Designing a minibinder against AcpY

The target is AcpY from Yersinia enterocolitica. The site is a mostly helical surface with adjoining loops, where hydrophobic side chains lie among acidic ones. The binder is a helical miniprotein of 90 residues.

Target sequence: MKPENSQECWLKSELTQIRAYAGATQHWDMQSRLIVDLHLDSLEMLELVSSVEKHTEQPLQDEIWMKWYRVQDVLDYLEEITH

Starting binder sequence: SPEDEIELPESDEDFARYMEREFDRLWKGAEEVEAKGGPRIRRLARLSMRAVRSFRMSFRELFAQGEPIREWTRRDLRRNRRLLRELQAQ

The predicted pose of the binder on its target:
């Protein structure tokens, strides 16, 4: 199975990098919860937001990213905004 | 450091009340720095306020769902306190 598109590949790489700074090593997937499963803190969430803004070249409204619960929510946003 | 050691209340009711006070303190501290700062300091204070808002919103949602968030809460509170201390030292 090759489920990845360019947005999914980018997101996986970016989250891996953010989690590496936090020292997190557990397995995760697109259904993982950003806080409960990946343990992102509020500053790591803002790092993700900044990276998404840079990647999409668009500002990201707080009302949008504050509702992100699972990694899939970030991917859904990326696929929506880039098309 | 001694400020990095956090004792959270054992009961869920006291825990939630404690955290709402902590969110208020973090927010107001950053607001005070923002009010007196130049452009660079204001941007950093706004970053701190965005982090507090994200923390507060995530906390309320996860707490309402009964998720096990005490260790996450300690880490996020510790990091937000540290950011605010750095801003206040400017």

All structures and effects described here come from computation, and none from experiment.

At the start, the binder's second helix lies against target Leu46, Asp62, Trp65, Met66, Ile35 and Val36, while its third helix meets the stretch from Leu40 to Leu43. Each candidate is made from the best design so far, called the incumbent, and compared with it. Mutations are always in the binder.

Does changing aspartate 76 to arginine leave the predicted affinity intact?

Result: No, predicted affinity drops sharply. In the third helix, Asp76 hydrogen bonds to both the side chain and backbone of target Ser42, despite sitting near the like charge of target Asp41. Arginine might seem a natural partner for Asp41, but the candidate has no reliable bound pose. A long hydrogen-bond donor probably cannot replace a short acceptor at Ser42.

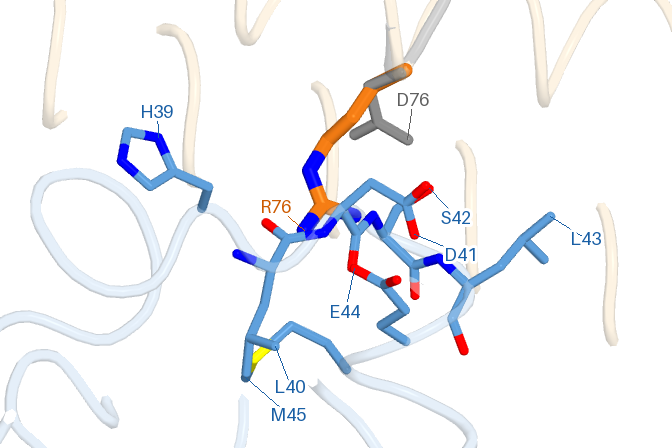
Aspartate 76 to arginine, laid onto the earlier pose near target Asp41, Ser42 and Leu43, with the old side chain gray, the new one orange and target residues blue. The close-ups each come from a single predicted structure, whose polar contacts are dashed; some don't hold up in repeat predictions, and the text doesn't count them.

Does changing alanine 51 to arginine together with glutamate 67 to lysine sacrifice binding strength?

Result: Yes, predicted strength is sacrificed, and again the placement of the binder is uncertain. Ala51, in the second helix, grazes target Ser42, Leu43 and Leu46, where arginine may lack room. The loop residue Glu67 rests on target Val36 and forms a salt bridge with Arg33, which lysine would tend to repel. Either mutation could be responsible.

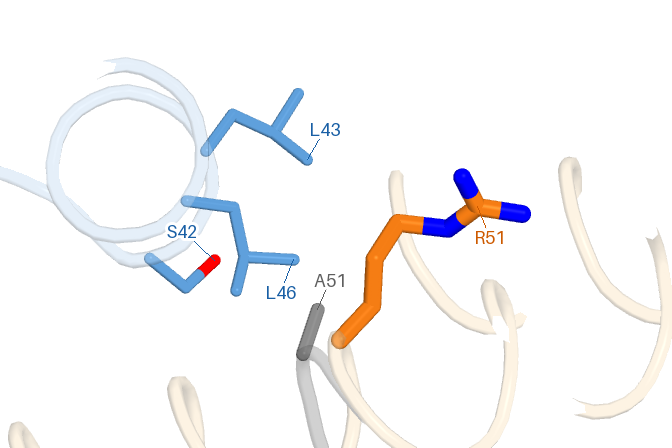
Alanine 51 to arginine beside target Ser42, Leu43 and Leu46.

Is methionine 57 to arginine an upgrade?

Result: Yes, a predicted upgrade, and it becomes the incumbent. Met57, in the second helix, packs against target Met66. Arginine keeps that contact and adds a hydrogen bond to the Met66 backbone. The gain plausibly comes from pairing a long nonpolar stem with a tip that donates hydrogen bonds.

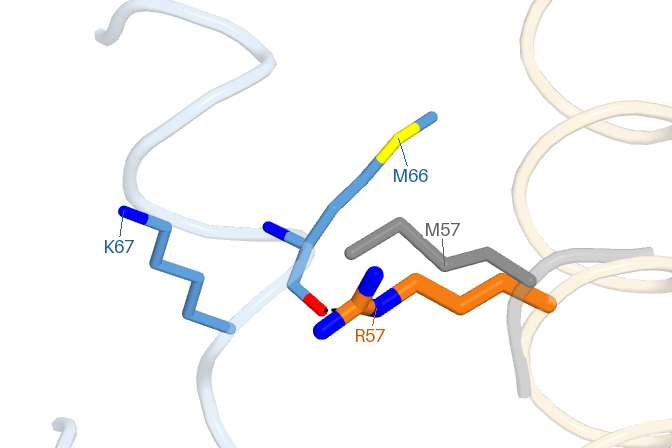
Methionine 57 to arginine beside target Met66 and Lys67.

What is the likely effect of leucine 62 to tyrosine?

Result: Likely a loss in binding. Binder Leu62, late in the second helix, sits against target Ile35 and Val36. Tyrosine touches both and hydrogen bonds to their backbones, while binder Ser58 gains contact with Ile35. The added contacts do not explain the loss, though this hydrophobic patch may suit a compact, branched side chain better than a polar-tipped ring.

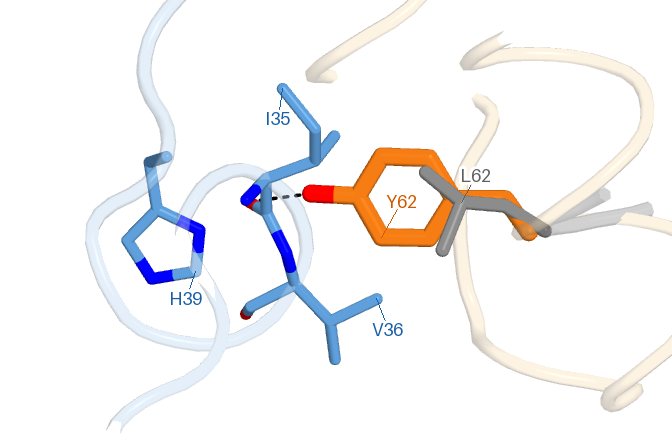
Leucine 62 to tyrosine near target Ile35, Val36 and His39.

Does arginine 17 to alanine improve binding, or is it a liability?

Result: It is a predicted liability. This first-helix position makes no lasting target contact with either side chain. Elsewhere, binder Glu67 loses its packing against target Val36, so the effect may be indirect, but the cause is unclear.

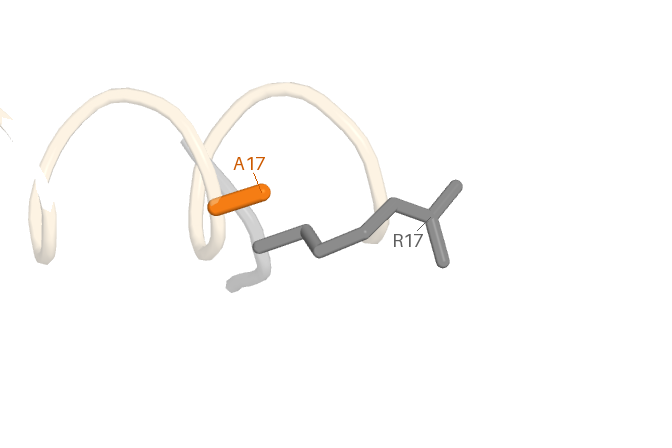
Arginine 17 to alanine, with no target residue close enough to draw.

How is arginine 75 to lysine expected to compare with the incumbent?

Result: Binding is likely impaired. From the third helix, Arg75 forms salt bridges with target Asp41 and Glu44. Lysine keeps the Glu44 bridge and hydrogen bonds to the backbone of target His39, but merely packs against Asp41. Arginine's broad, forked tip seems better able to serve two acids at once.

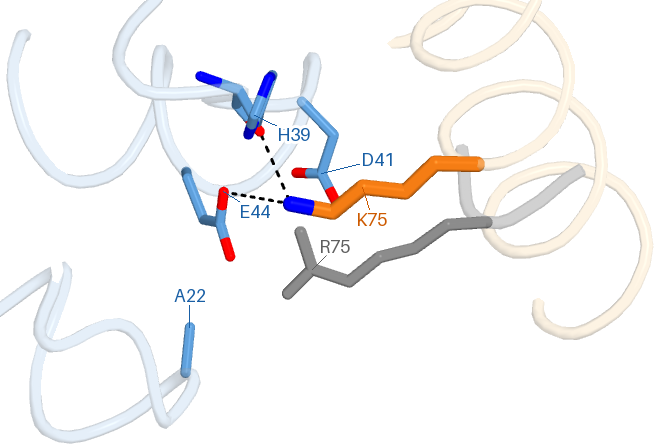
Arginine 75 to lysine near target His39, Asp41 and Glu44.

Does predicted affinity survive changing threonine 73 to alanine?

Result: Yes, it actually increases, and this candidate takes over as incumbent, carrying Arg57 and Ala73. Neither threonine nor alanine steadily touches the target, so contacts offer no explanation. Alanine favors helices more than threonine does, and may steady the third helix next to binder Trp72, which meets target Ile35 and Leu40.

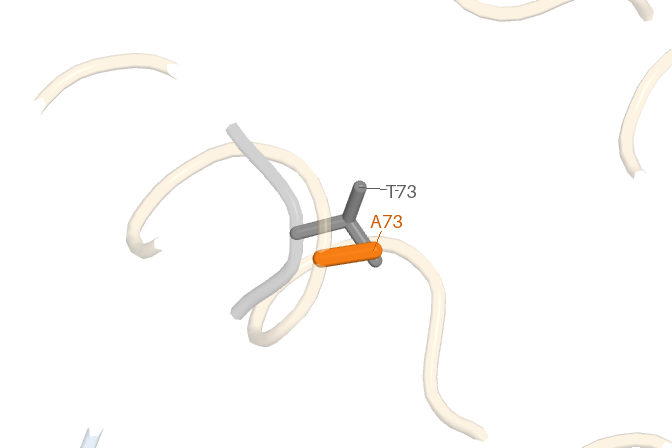
Threonine 73 to alanine, with no target residue within drawing range.

With Ala73 in place, does leucine 62 to tyrosine cost binding strength?

Result: Yes, a great deal of predicted strength is lost. Where leucine touches target Ile35 and Val36, tyrosine now touches Ile35 and Tyr69, without the backbone hydrogen bonds it made earlier. The ring may be too large to settle into leucine's place.

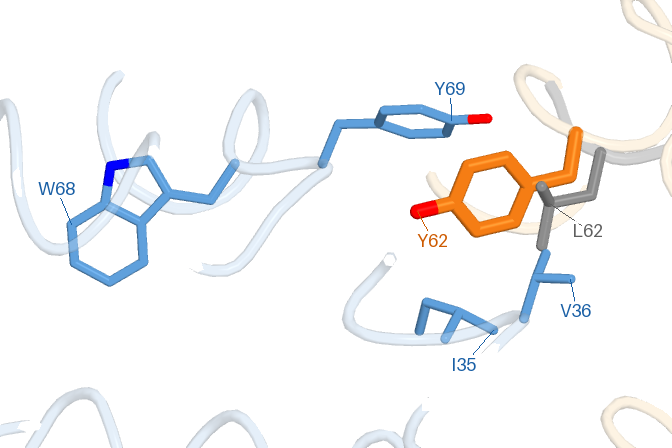
Leucine 62 to tyrosine among target Ile35, Val36, Trp68 and Tyr69.

Is leucine 62 to methionine an upgrade?

Result: No, it is a large predicted downgrade. Methionine holds on to target Ile35 but gives up Val36. Being hydrophobic is apparently not enough here, and leucine's branched, less flexible shape may be what matters.

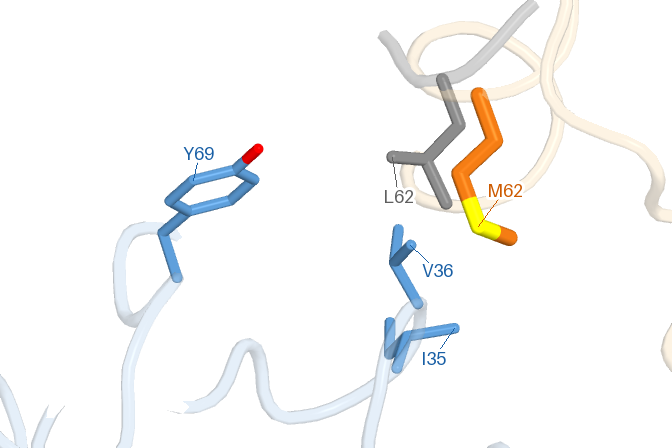
Leucine 62 to methionine near target Ile35, Val36 and Tyr69.

What is aspartate 76 to asparagine likely to do?

Result: Binding likely weakens. Asparagine removes the like-charge pairing with target Asp41 and keeps both hydrogen bonds to Ser42. However, packing against Ser42 goes, as does binder Leu62's contact with target Val36. Taken with the arginine candidate, this suggests that a short, charged acceptor at Ser42 is worth the nearby repulsion.

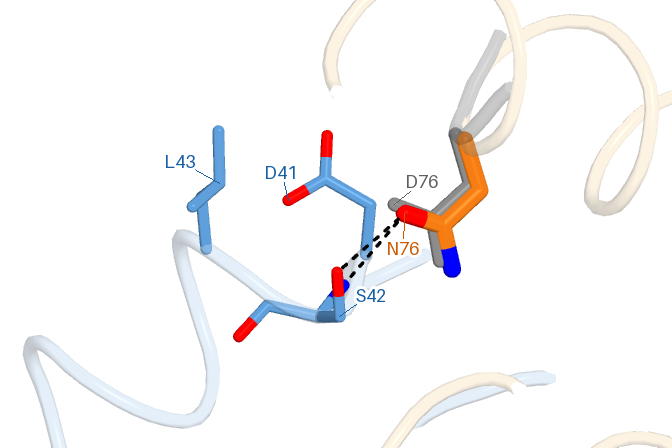
Aspartate 76 to asparagine beside target Asp41, Ser42 and Leu43.

Does combining lysine 36 to arginine with serine 54 to glycine help binding, or hinder it?

Result: It is predicted to help, and both mutations join the incumbent. Binder position 36, in the first helix, has no steady target contact before or after. In the second helix, Ser54 packs against target Trp65, whereas glycine only brushes Trp65 and Met66. Binder Leu62 also loses target Val36. These thinner contacts do not account for the gain, and neither mutation can be credited alone.

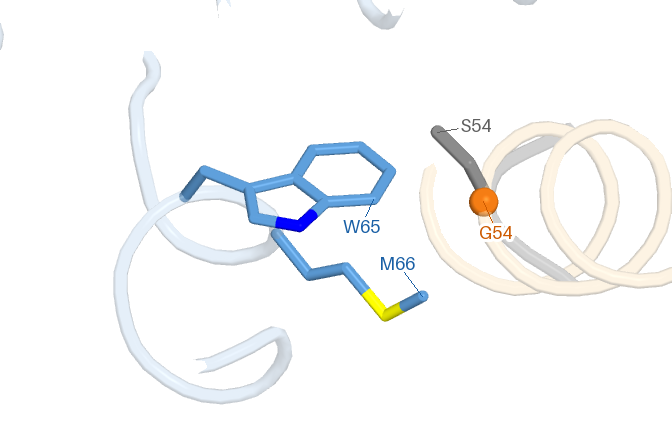
Serine 54 to glycine beside target Trp65 and Met66.

Against this new incumbent, what binding is expected from leucine 62 to tyrosine?

Result: It is likely much impaired. Leucine now packs only against target Ile35, while tyrosine reaches Ile35, Val36 and Tyr69. Meanwhile, binder Arg75 loses its packing against target Asp41 and its salt bridge with Glu44. The ring may gain local contact at the price of shifting the binder elsewhere.

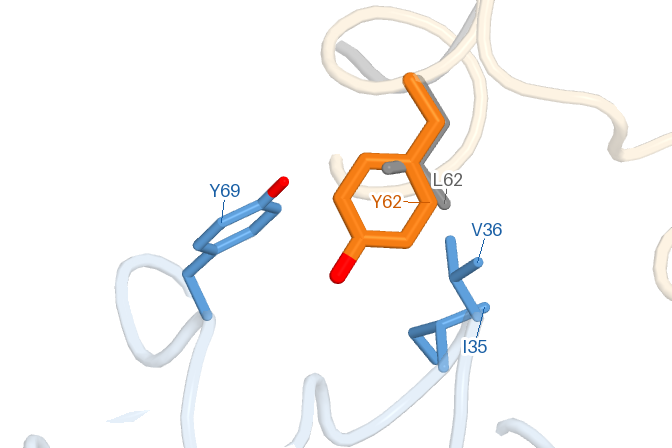
Leucine 62 to tyrosine near target Ile35, Val36 and Tyr69.

Does pairing leucine 62 to tyrosine with glutamine 65 to alanine leave affinity intact?

Result: No, predicted affinity falls steeply. Tyrosine again extends from target Ile35 to Val36 and Tyr69, and binder Arg75 again stops packing against target Asp41. Alanine gives up the light touch that binder Gln65 has on target Tyr69. Tyrosine alone already fares very poorly, so trimming this neighbor offers no rescue, and its own effect remains unknown.

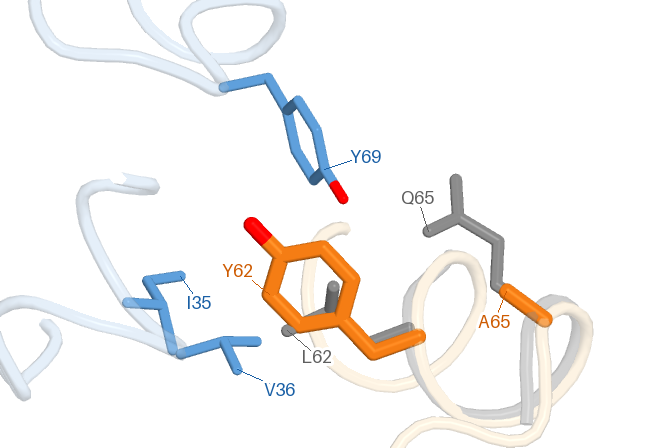
Leucine 62 to tyrosine and glutamine 65 to alanine near target Ile35, Val36 and Tyr69.

Does isoleucine 69 to proline give up binding strength?

Result: Yes, predicted strength declines. Binder Ile69 lies in the loop between the second and third helices, without steady target contact. Proline just grazes target Val36, while binder Glu67 loses its packing there. Proline's restricted backbone may reshape the loop that positions Glu67.

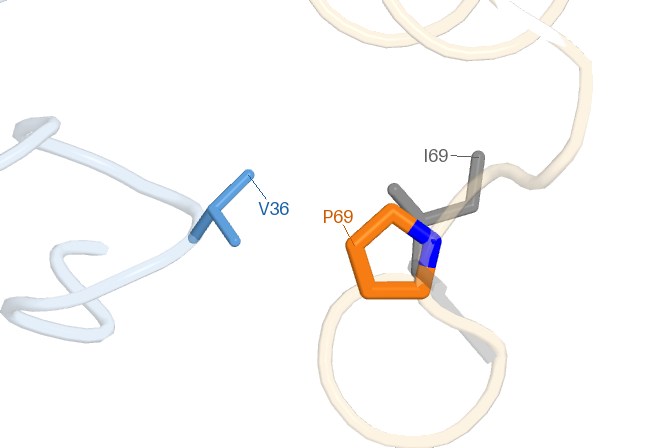
Isoleucine 69 to proline near target Val36.

Is phenylalanine 55 to methionine, together with leucine 62 to tyrosine, an upgrade?

Result: No, the pair is a large predicted downgrade. Phe55, in the second helix, packs against target Ser42, which methionine scarcely reaches. Tyrosine adds target Tyr69 to leucine's Ile35 contact, and binder Arg75 once more loses packing against target Asp41. The tyrosine could explain the loss unaided, so this says little about position 55.

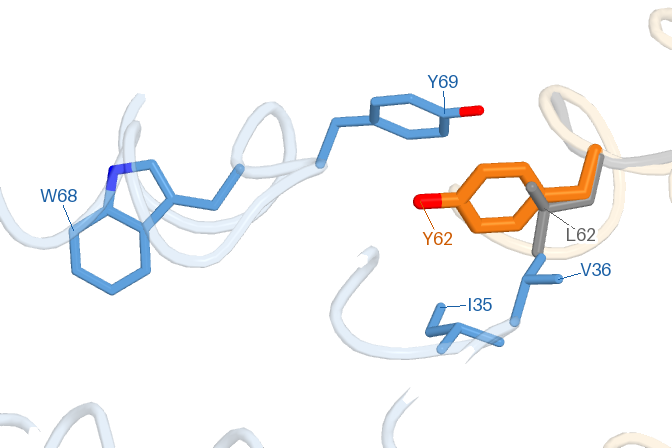
Leucine 62 to tyrosine among target Ile35, Val36, Trp68 and Tyr69.

What is the likely effect of glycine 38 to serine?

Result: Likely no real change, and the incumbent stays. Neither side chain at this loop position holds a target contact. Binder Leu62 regains its contact with target Val36, with no evident benefit.

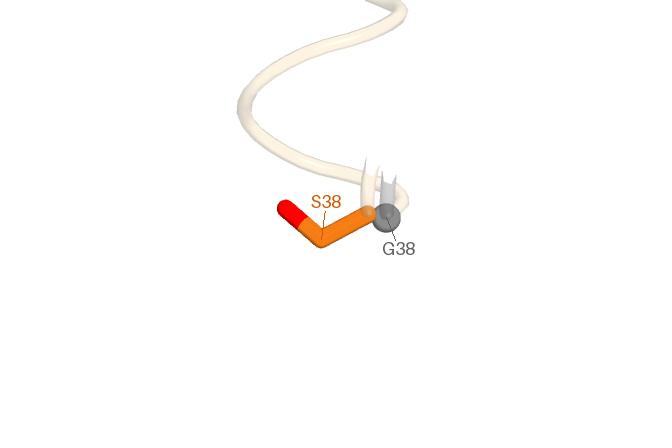
Glycine 38 to serine, with no target residue near enough to draw.

The best design overall carries four mutations: lysine 36 to arginine, serine 54 to glycine, methionine 57 to arginine and threonine 73 to alanine. It is predicted to bind far better than the start, and its interface is modelled with confidence.

Final binder sequence: SPEDEIELPESDEDFARYMEREFDRLWKGAEEVEARGGPRIRRLARLSMRAVRGFRRSFRELFAQGEPIREWARRDLRRNRRLLRELQAQ

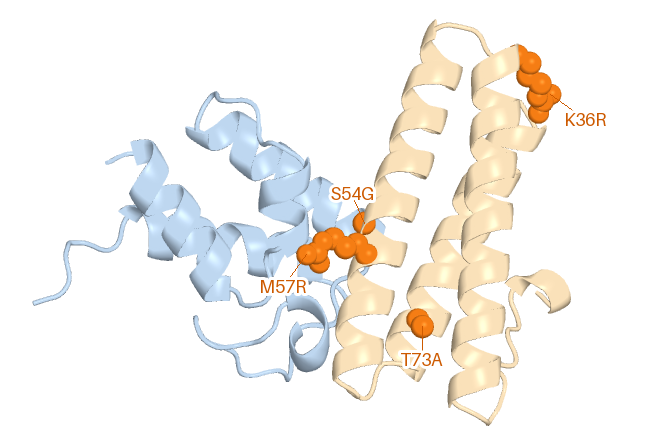
The whole final complex, with the target pale blue, the binder pale orange and the side chains that differ from the start as orange spheres.

Against this target, the predictions favor arginines facing the acidic patches. Binder Arg75 and Arg79 pair with target Asp41 and Glu44, and Arg50 and Arg53 with target Asp62, though of these only Arg75 is tested. Among the positive charges, target Ser42 favors aspartate at binder position 76, supported by a hydrogen bond from Asn80. Target Met66 favors arginine at position 57, which both packs against it and bonds to its backbone.

The modelled hydrophobic contacts come from binder Leu62 and Trp72 on target Ile35, Leu47 on target Leu46, and Phe55 on target Ser42, with binder Glu67 resting on target Val36 and pairing with Arg33. Away from the interface, the predictions favor alanine at 73 and keeping Arg17, and they favor Arg36 and Gly54 as a pair.

The predictions argue against tyrosine or methionine at 62, arginine or asparagine at 76, lysine at 75, proline at 69, and Arg51 combined with Lys67. Above all, they favor keeping Leu62, even over a tyrosine that touches more of the target.